The binder, a nanobody, covered a stretch of helices and loops on an ankyrin repeat domain-containing protein from Verrucomicrobiales. On this surface, exposed hydrophobic side chains, including several phenylalanines, lay among acidic and other polar groups.

Target sequence: MSSTRPEWYQFRDVLERADFSAASALLEGDSSLLHKENGIGESVLHFLAVENNQPAIEWLHTRGADLNATNKFGTPLLFEMAQLGYRDLLLWLVEHGADPKRKDAQGQRIDEYLAEFDKPEMIEFIKQHITP

Starting nanobody: QVQLVESGGGLVQPGRSLRLSCAASGYTLSIYINAWYRQAPGKQRELVASIDPRGSTEYADSVKGRFTISRDNGKNTVYLQMNSLKPEDTAVYYCNVDGERYWGQGTQVTVSS

A model of the two together, with the target as the first chain:
């Protein structure tokens, strides 16, 4: 099991402070930063989405980051955002290509996943706005 | 304010067991991925075990079958049960939450005869 690379932290830090000029320069030097993962299998996009940092996610999307990636447990990013209650980011992700009909590694759809967390209000939100 | 407090470390002989605890405040553990990392002298910090919100677990190959991560949501505490300890398990063990965002101060585990 490899350690998290210093450039992963560097890329995360510049994006977290919205220094998009620095982020662009880092990507020009190493385009693999879009996909590099930390110890729990999160790309910088994944990490910042868990932090509900929509401006960074939008920037990463314009650079080709994968909105449909999973963490190392096989949970799609969209499912995590729903479980964390990030309604605005959830809507944005679906609008820009995240697939709300995906199944996780256990074969569950997003509503079945959310049922394990007792999230009836989020399940209803998803039915009304995402998978009517 | 987020605080993660590790406890349970110590000096033990090879073959013995220890149980580490990480109590969290200011942060609900059950809705994020939790993990234990360790760092031996002169080495990089490495992932040892992780647990997701559903309770699914992942382990480093070097500890599979000997270590068990678990969580008590009512106590907002994550544990690492370490059995059959070896000298190569000697390290400072760190509790981690939210994808390497929040870290505890670390607890020393020393396995020596």
């Amino acid at each position: 099991m490899s350690s998290t690379r210093p450039e992963w932290y560097q890329f995360r830090d510049v994006l977290e402070r919205a220094d998009f000029s620095a982020a662009s320069a880092l990507l020009e030097g190493d385009s693999s930063l879009l996909h590099k993962e930390n110890g729990i299998g999160e790309s910088v996009l994944h990490f910042l989405a868990v932090e509900n940092n929509q401006p960074a996610i939008e920037w990463l999307h314009t650079r080709g980051a994968d909105l449909n990636a999973t963490n190392k447990f096989g949970t799609p990013l969209l499912f995590e955002m729903a479980q964390l209650g990030y309604r605005d980011l959830l809507l944005w992700l679906v609008e820009h290509g995240a697939d709300p009909k995906r199944k996780d590694a256990q074969g569950q759809r997003i509503d079945e996943y959310l049922a394990e967390f007792d999230k009836p209000e989020m399940i209803e939100f998803i039915k009304q706005h995402i998978t009517p | 304010q987020v605080q993660l407090v590790e406890s349970g470390g110590g000096l033990v002989q090879p073959g013995r067991s220890l149980r580490l605890s990480c109590a969290a405040s200011g942060y609900t553990l059950s809705i994020y991925i939790n993990a234990w990392y360790r760092q031996a002298p002169g080495k990089q910090r490495e992932l040892v075990a992780s647990i997701d919100p559903r309770g699914s677990t992942e382990y480093a190959d070097s500890v599979k079958g000997r270590f068990t991560i678990s969580r008590d949501n009512g106590k907002n505490t994550v544990y690492l049960q370490m059995n059959s300890l070896k000298p190569e398990d000697t390290a400072v063990y760190y509790c981690n939450v939210d994808g390497e965002r929040y870290w505890g101060q670390g607890t020393q585990v020393t396995v020596s005869s």

All structures and binding effects described here were predicted, and none was measured. Residues are numbered sequentially along each chain, without an antibody numbering scheme.

## Design 1: position 52

In the binder's CDR2 loop, the mutation of aspartate 52 to isoleucine replaced a residue resting against the target's Phe73. The design was expected to be a far weaker binder than the start. It could not be placed reliably on the target, so no contacts explained the loss. The aspartate may have supported the loop's shape.

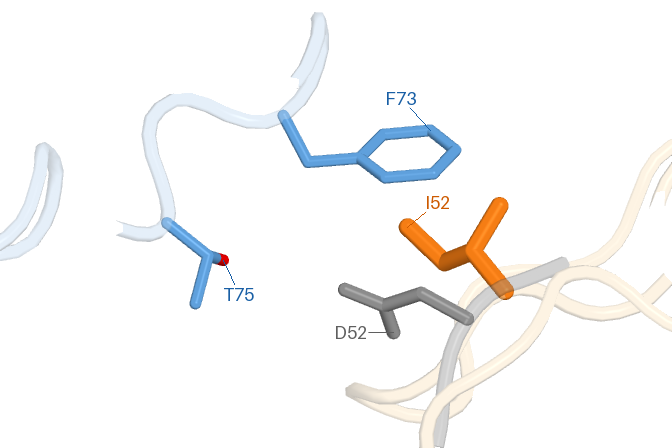
Aspartate 52 to isoleucine, with the old side chain in gray, the new one in orange, and target Phe73 and Thr75 in blue. Here and below, any dashes link polar atoms that lie close in one sampled model; some don't hold up in repeat predictions, and the text doesn't count them.

## Design 2: positions 31 and 98

This design combined isoleucine 31 to aspartate in CDR1 with aspartate 98 to asparagine in CDR3. Ile31 had touched target Gln83 and Leu84, with a backbone hydrogen bond to Gln83, while Asp98 sat near the target's similarly charged Glu51. Expected to be a stronger binder, this became the best design so far.

Asp31 kept only the Leu84 contact, and Asn98 hydrogen-bonded to Glu51. Exchanging repulsion for a hydrogen bond offered a plausible explanation, although neither mutation was tried alone.

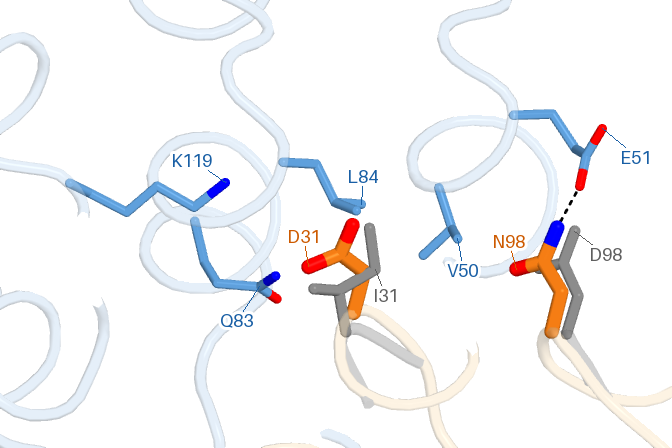
Isoleucine 31 to aspartate and aspartate 98 to asparagine, with target Glu51, Gln83 and Leu84.

## Design 3: positions 56 and 100

Serine 56 to asparagine in CDR2 accompanied glutamate 100 to asparagine in CDR3. On the target, Ser56 had touched Phe73, while Glu100 lay against Asn38 and hydrogen-bonded to Thr4, Tyr9 and the Gly39 backbone. Binding was expected to be about equal to that of the best design so far, and neither mutation was kept.

Asn56 still met Phe73, and Asn100 hydrogen-bonded to Tyr9 and Asn38. Binder Arg45 lost its backbone hydrogen bond to target Ser3. One polar network apparently served about as well as another.

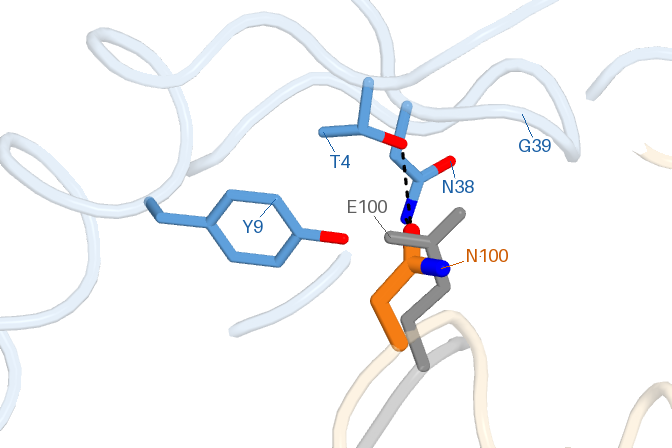
Glutamate 100 to asparagine, with target Thr4, Tyr9, Asn38 and Gly39.

## Design 4: positions 53 and 100

Proline 53 to arginine in CDR2 was paired with glutamate 100 to lysine. Pro53 had leaned on target Phe117, and Glu100 had bonded to target Thr4, Tyr9 and Gly39. A much weaker binder was expected, and the pair was dropped.

The nanobody sat differently, with Arg53 forming salt bridges to target Glu16 and Glu51, and Lys100 to target Glu42 and Glu80. The added positive charges may have drawn it into a poorer overall fit.

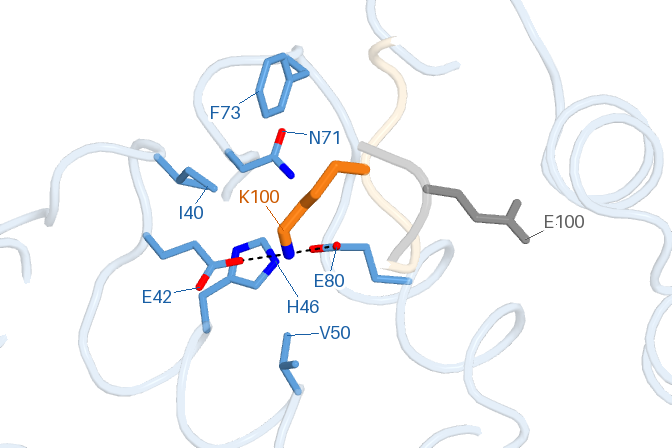
Glutamate 100 to lysine near target Ile40, Glu42, Phe73 and Glu80, with the old binder overlaid on the new pose.

## Design 5: position 56

Serine 56 to leucine changed the small binder residue beside target Phe73. This design was expected to be a stronger binder than design 2 and replaced it as the best design so far.

Leu56 reached both Phe73 and Gln106 on the target. Covering more of the aromatic ring with a nonpolar side chain probably outweighed two losses, binder Arg54's hydrogen bond to Gln106 and binder Glu100's packing against target Asn38.

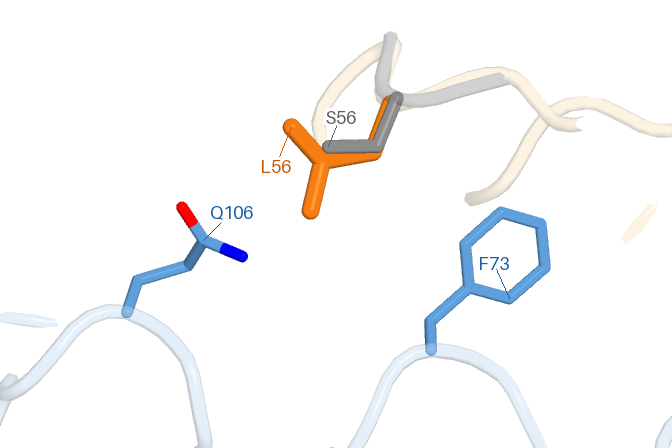
Serine 56 to leucine, with target Phe73 and Gln106.

## Design 6: position 58

Glutamate 58 to leucine altered a CDR2 residue that lay against target Lys72 and Phe73 and, in design 5, formed a salt bridge with that lysine. The expectation was a stronger binder, and this became the best design so far.

Leu58 retained both packing contacts without the salt bridge, and binder Arg54 lost a hydrogen bond to target Thr75. Exposed salt bridges often contribute little, and leucine probably better suited the ring and the lysine's hydrocarbon stem.

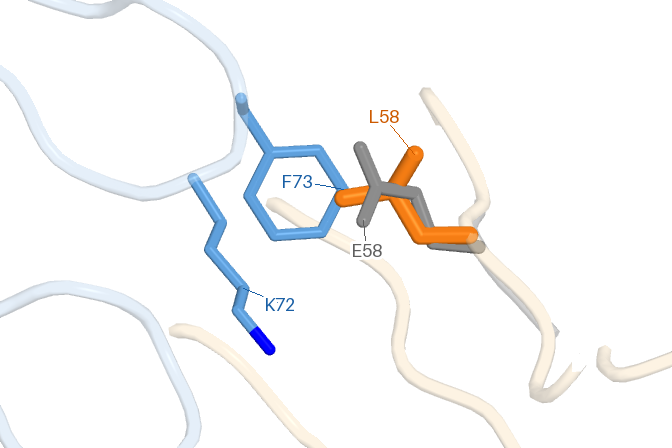
Glutamate 58 to leucine, with target Lys72 and Phe73.

## Design 7: position 51

Isoleucine 51 to leucine changed a CDR2 residue that only grazed target Phe73. The design was expected to be a comparable binder to design 6 and was not adopted. Leucine made equally marginal contact, so the target probably met much the same surface.

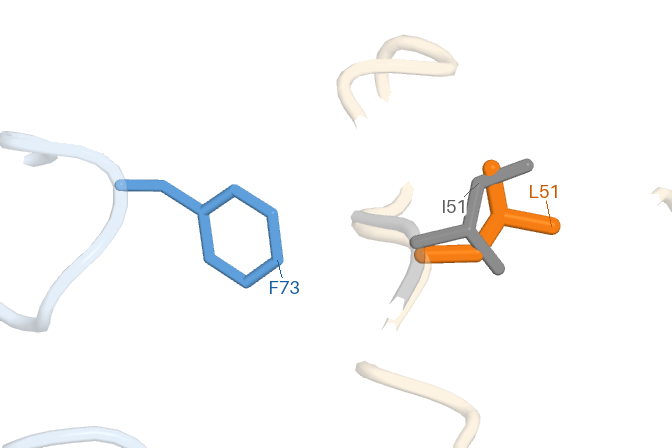
Isoleucine 51 to leucine, with target Phe73.

## Design 8: position 32

In CDR1, tyrosine 32 to aspartate replaced a ring lying on target Val50 and Leu84. The result was expected to be a far weaker binder than the best design so far. No dependable bound arrangement emerged, leaving the new contacts unknown. A short, charged side chain was probably a poor cover for this hydrophobic patch.

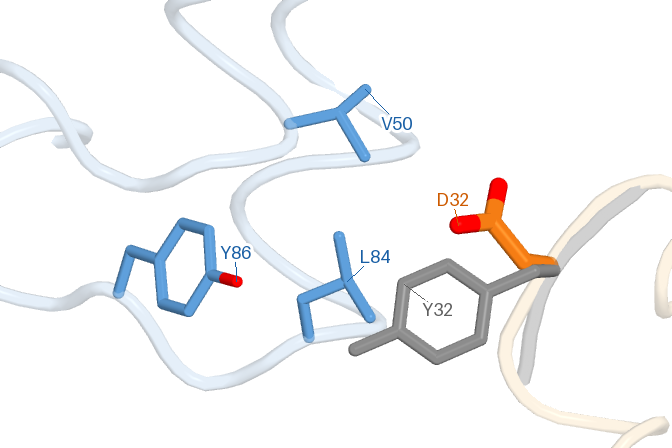
Tyrosine 32 to aspartate near target Val50, Leu84 and Tyr86, with the variant overlaid on the earlier pose.

## Design 9: position 99

Glycine 99 to serine added a side chain where the CDR3 backbone hydrogen-bonded to target Asn38. Expected binding was essentially unchanged, so glycine stayed. Ser99 preserved that bond, touched target Ile40 and hydrogen-bonded to target Glu42. The cost of stripping water from these polar groups may have offset the added contacts.

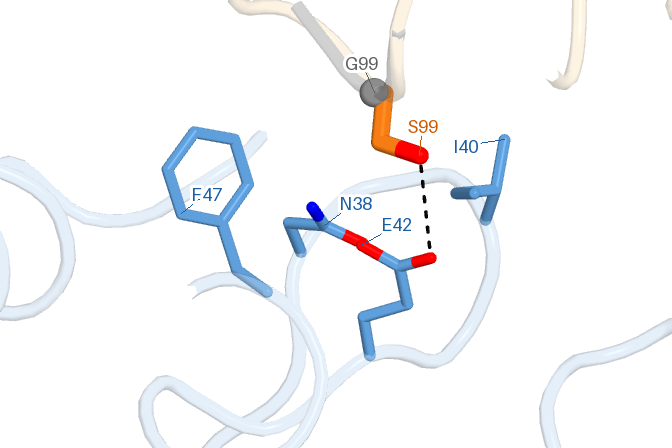
Glycine 99 to serine, with target Asn38, Ile40, Glu42 and Phe47.

## Design 10: position 98

Asparagine 98 to lysine replaced a hydrogen-bonding partner of target Glu51. The design was expected to be neither a stronger nor a weaker binder, and asparagine was retained. Lys98 formed a salt bridge with Glu51 and lay against it and target Val50. Restraining and partly burying a flexible, charged side chain may have cancelled the attraction gained.

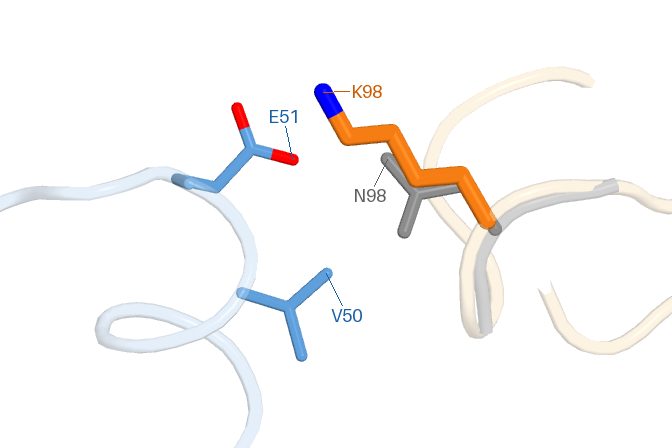
Asparagine 98 to lysine, with target Val50 and Glu51.

## Design 11: position 50

Serine 50 to arginine changed another CDR2 neighbour of target Phe73. Compared with design 6, a far weaker binder was expected. Arg50 still touched the ring, but the nanobody shifted on the target, suggesting that the original arrangement lacked room for a long, charged side chain.

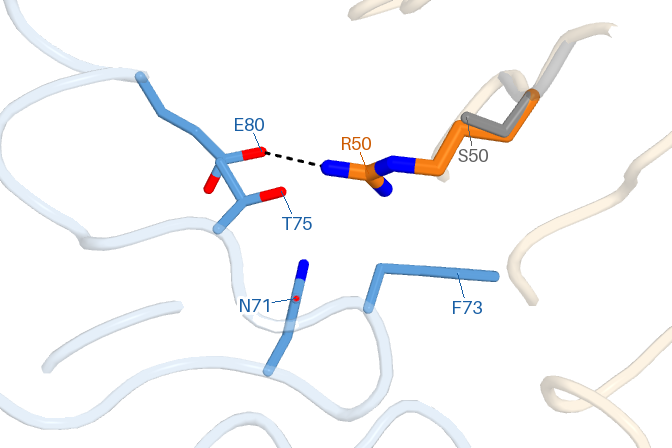
Serine 50 to arginine near target Asn71, Phe73, Thr75 and Glu80, with the old binder overlaid on the new pose.

## Design 12: positions 100 and 101

Glutamate 100 to valine came with arginine 101 to tyrosine in CDR3. Glu100 had hydrogen-bonded to target Thr4, Tyr9 and Gly39. Arg101 had formed salt bridges with target Glu16 and Glu51 and rested on Phe47, close to the target's positive Arg12. This design was expected to be a much weaker binder and was discarded.

Val100 hardly reached the target, while Tyr101 lay against Arg12 and Glu16. Binder Asn98 and Gly99 also lost their hydrogen bonds. The loop's polar network seemed to have unravelled, though neither mutation could be blamed alone.

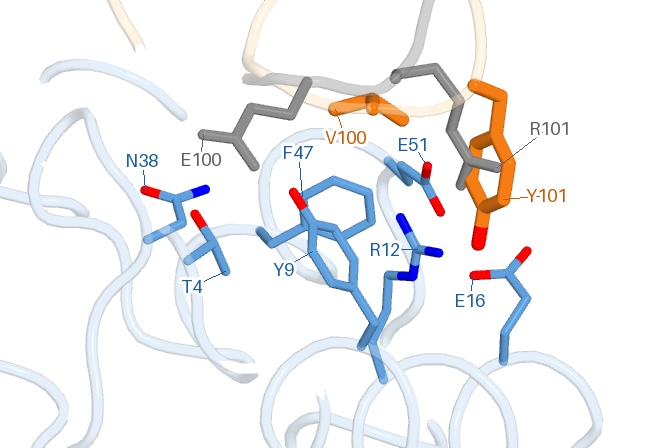
Glutamate 100 to valine and arginine 101 to tyrosine, with target Tyr9, Arg12, Glu16, Phe47 and Glu51.

## Design 13: position 58

Leucine 58 to tyrosine revisited the binder residue beside target Lys72 and Phe73. It was expected to give a weaker binder, so leucine remained.

Tyr58 touched the same pair, and binder Arg45, Leu47 and Arg54 gained hydrogen bonds to target Ser3, Ser2 and Thr75, respectively. These contacts did not explain the decline. Perhaps the rigid ring fitted less well than leucine.

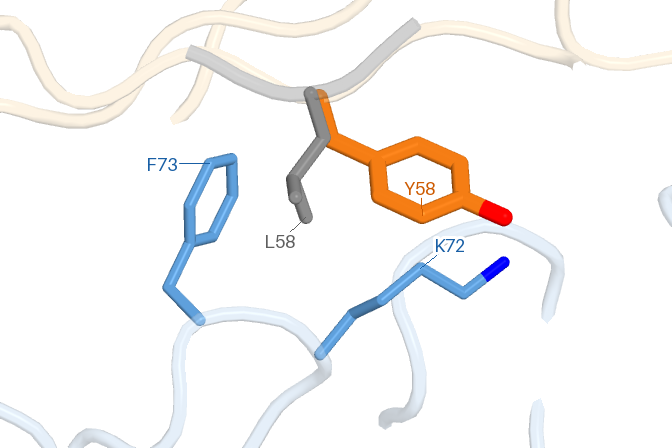
Leucine 58 to tyrosine, with target Lys72 and Phe73.

## Design 14: positions 99 and 101

Glycine 99 to leucine was combined with arginine 101 to isoleucine. On the target, Gly99 had bonded to Asn38, and Arg101 had engaged Glu16, Glu51 and Phe47. The pair was expected to make a far weaker binder than the best design so far.

Leu99 touched target Ile40, Glu42 and Phe47, and Ile101 touched Phe47 and Glu51, but the hydrogen bond and salt bridges were gone. Together, the mutations probably left acidic groups covered without polar partners.

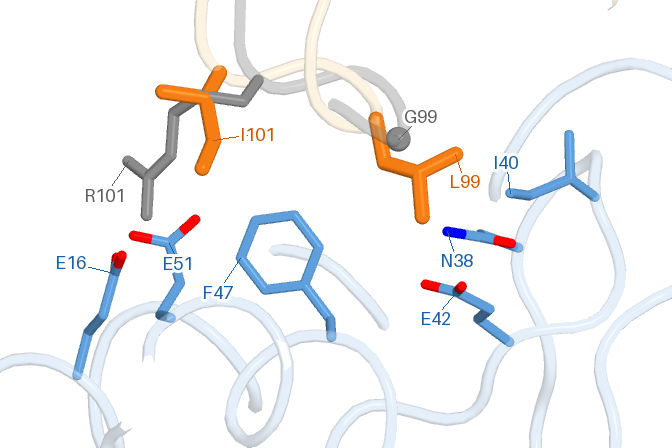
Glycine 99 to leucine and arginine 101 to isoleucine, with target Glu16, Asn38, Glu42, Phe47 and Glu51.

## Design 15: positions 53 and 54

Proline 53 to leucine accompanied arginine 54 to methionine in CDR2. Both old residues had touched target Phe117. Arg54 also lay along the target's Tyr113 and Glu116, with a salt bridge to Asp104 and a hydrogen bond to Gln108. A much weaker binder was expected, and neither mutation was kept.

Met54 preserved the packing but neither polar bond. Leu53 added contact with target Gln83, to which binder Asp31 now hydrogen-bonded. Losing arginine's bonds, proline's rigidity or both could have been responsible.

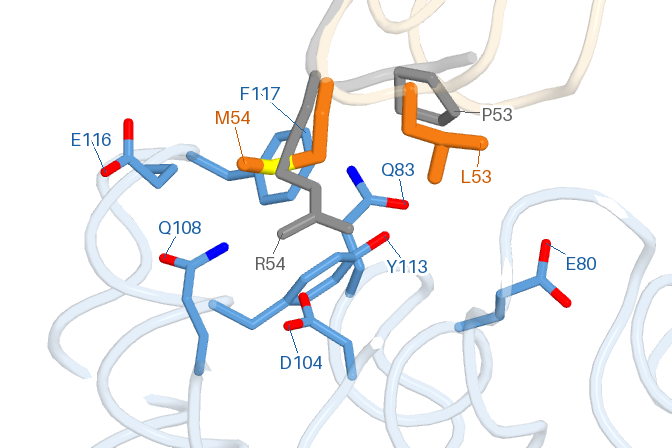
Proline 53 to leucine and arginine 54 to methionine, with target Gln83, Asp104, Gln108, Tyr113 and Phe117.

## What the predictions favored

Design 6 was the best overall and was expected to be a far stronger binder than the start, with a confidently modelled interface. It carried isoleucine 31 to aspartate, serine 56 to leucine, glutamate 58 to leucine and aspartate 98 to asparagine.

Final nanobody: QVQLVESGGGLVQPGRSLRLSCAASGYTLSDYINAWYRQAPGKQRELVASIDPRGLTLYADSVKGRFTISRDNGKNTVYLQMNSLKPEDTAVYYCNVNGERYWGQGTQVTVSS

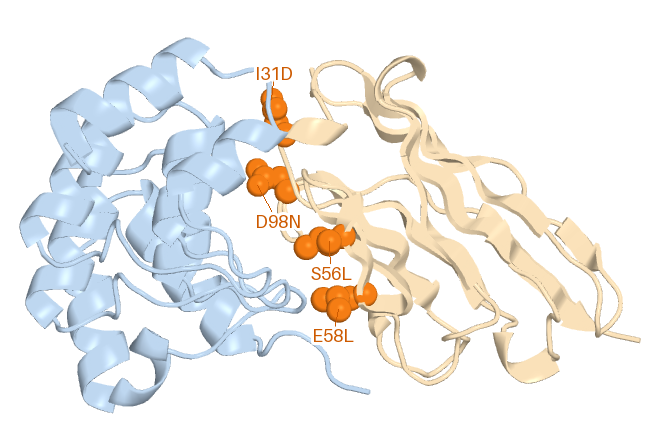
The final complex, with the target in pale blue, the binder in pale orange and side chains that differ from the start as orange spheres.

The predictions favored leucines at binder positions 56 and 58 around target Phe73, and retaining Tyr32 over target Val50 and Leu84. Acidic regions suited polar or positive partners: binder Arg54, beside Pro53, at target Asp104, and binder Arg101 at target Glu16 and Glu51, although these were changed only in paired mutations. On the binder, asparagine or lysine served at 98, glycine or serine at 99, and apparently glutamate or asparagine at 100.

The predictions disfavored arginine at binder position 50, isoleucine at 52, aspartate at 32 and, less severely, tyrosine at 58. They also argued against adding positive charges at 53 and 100 together, and against paired hydrophobic replacements that removed Arg54 or Arg101.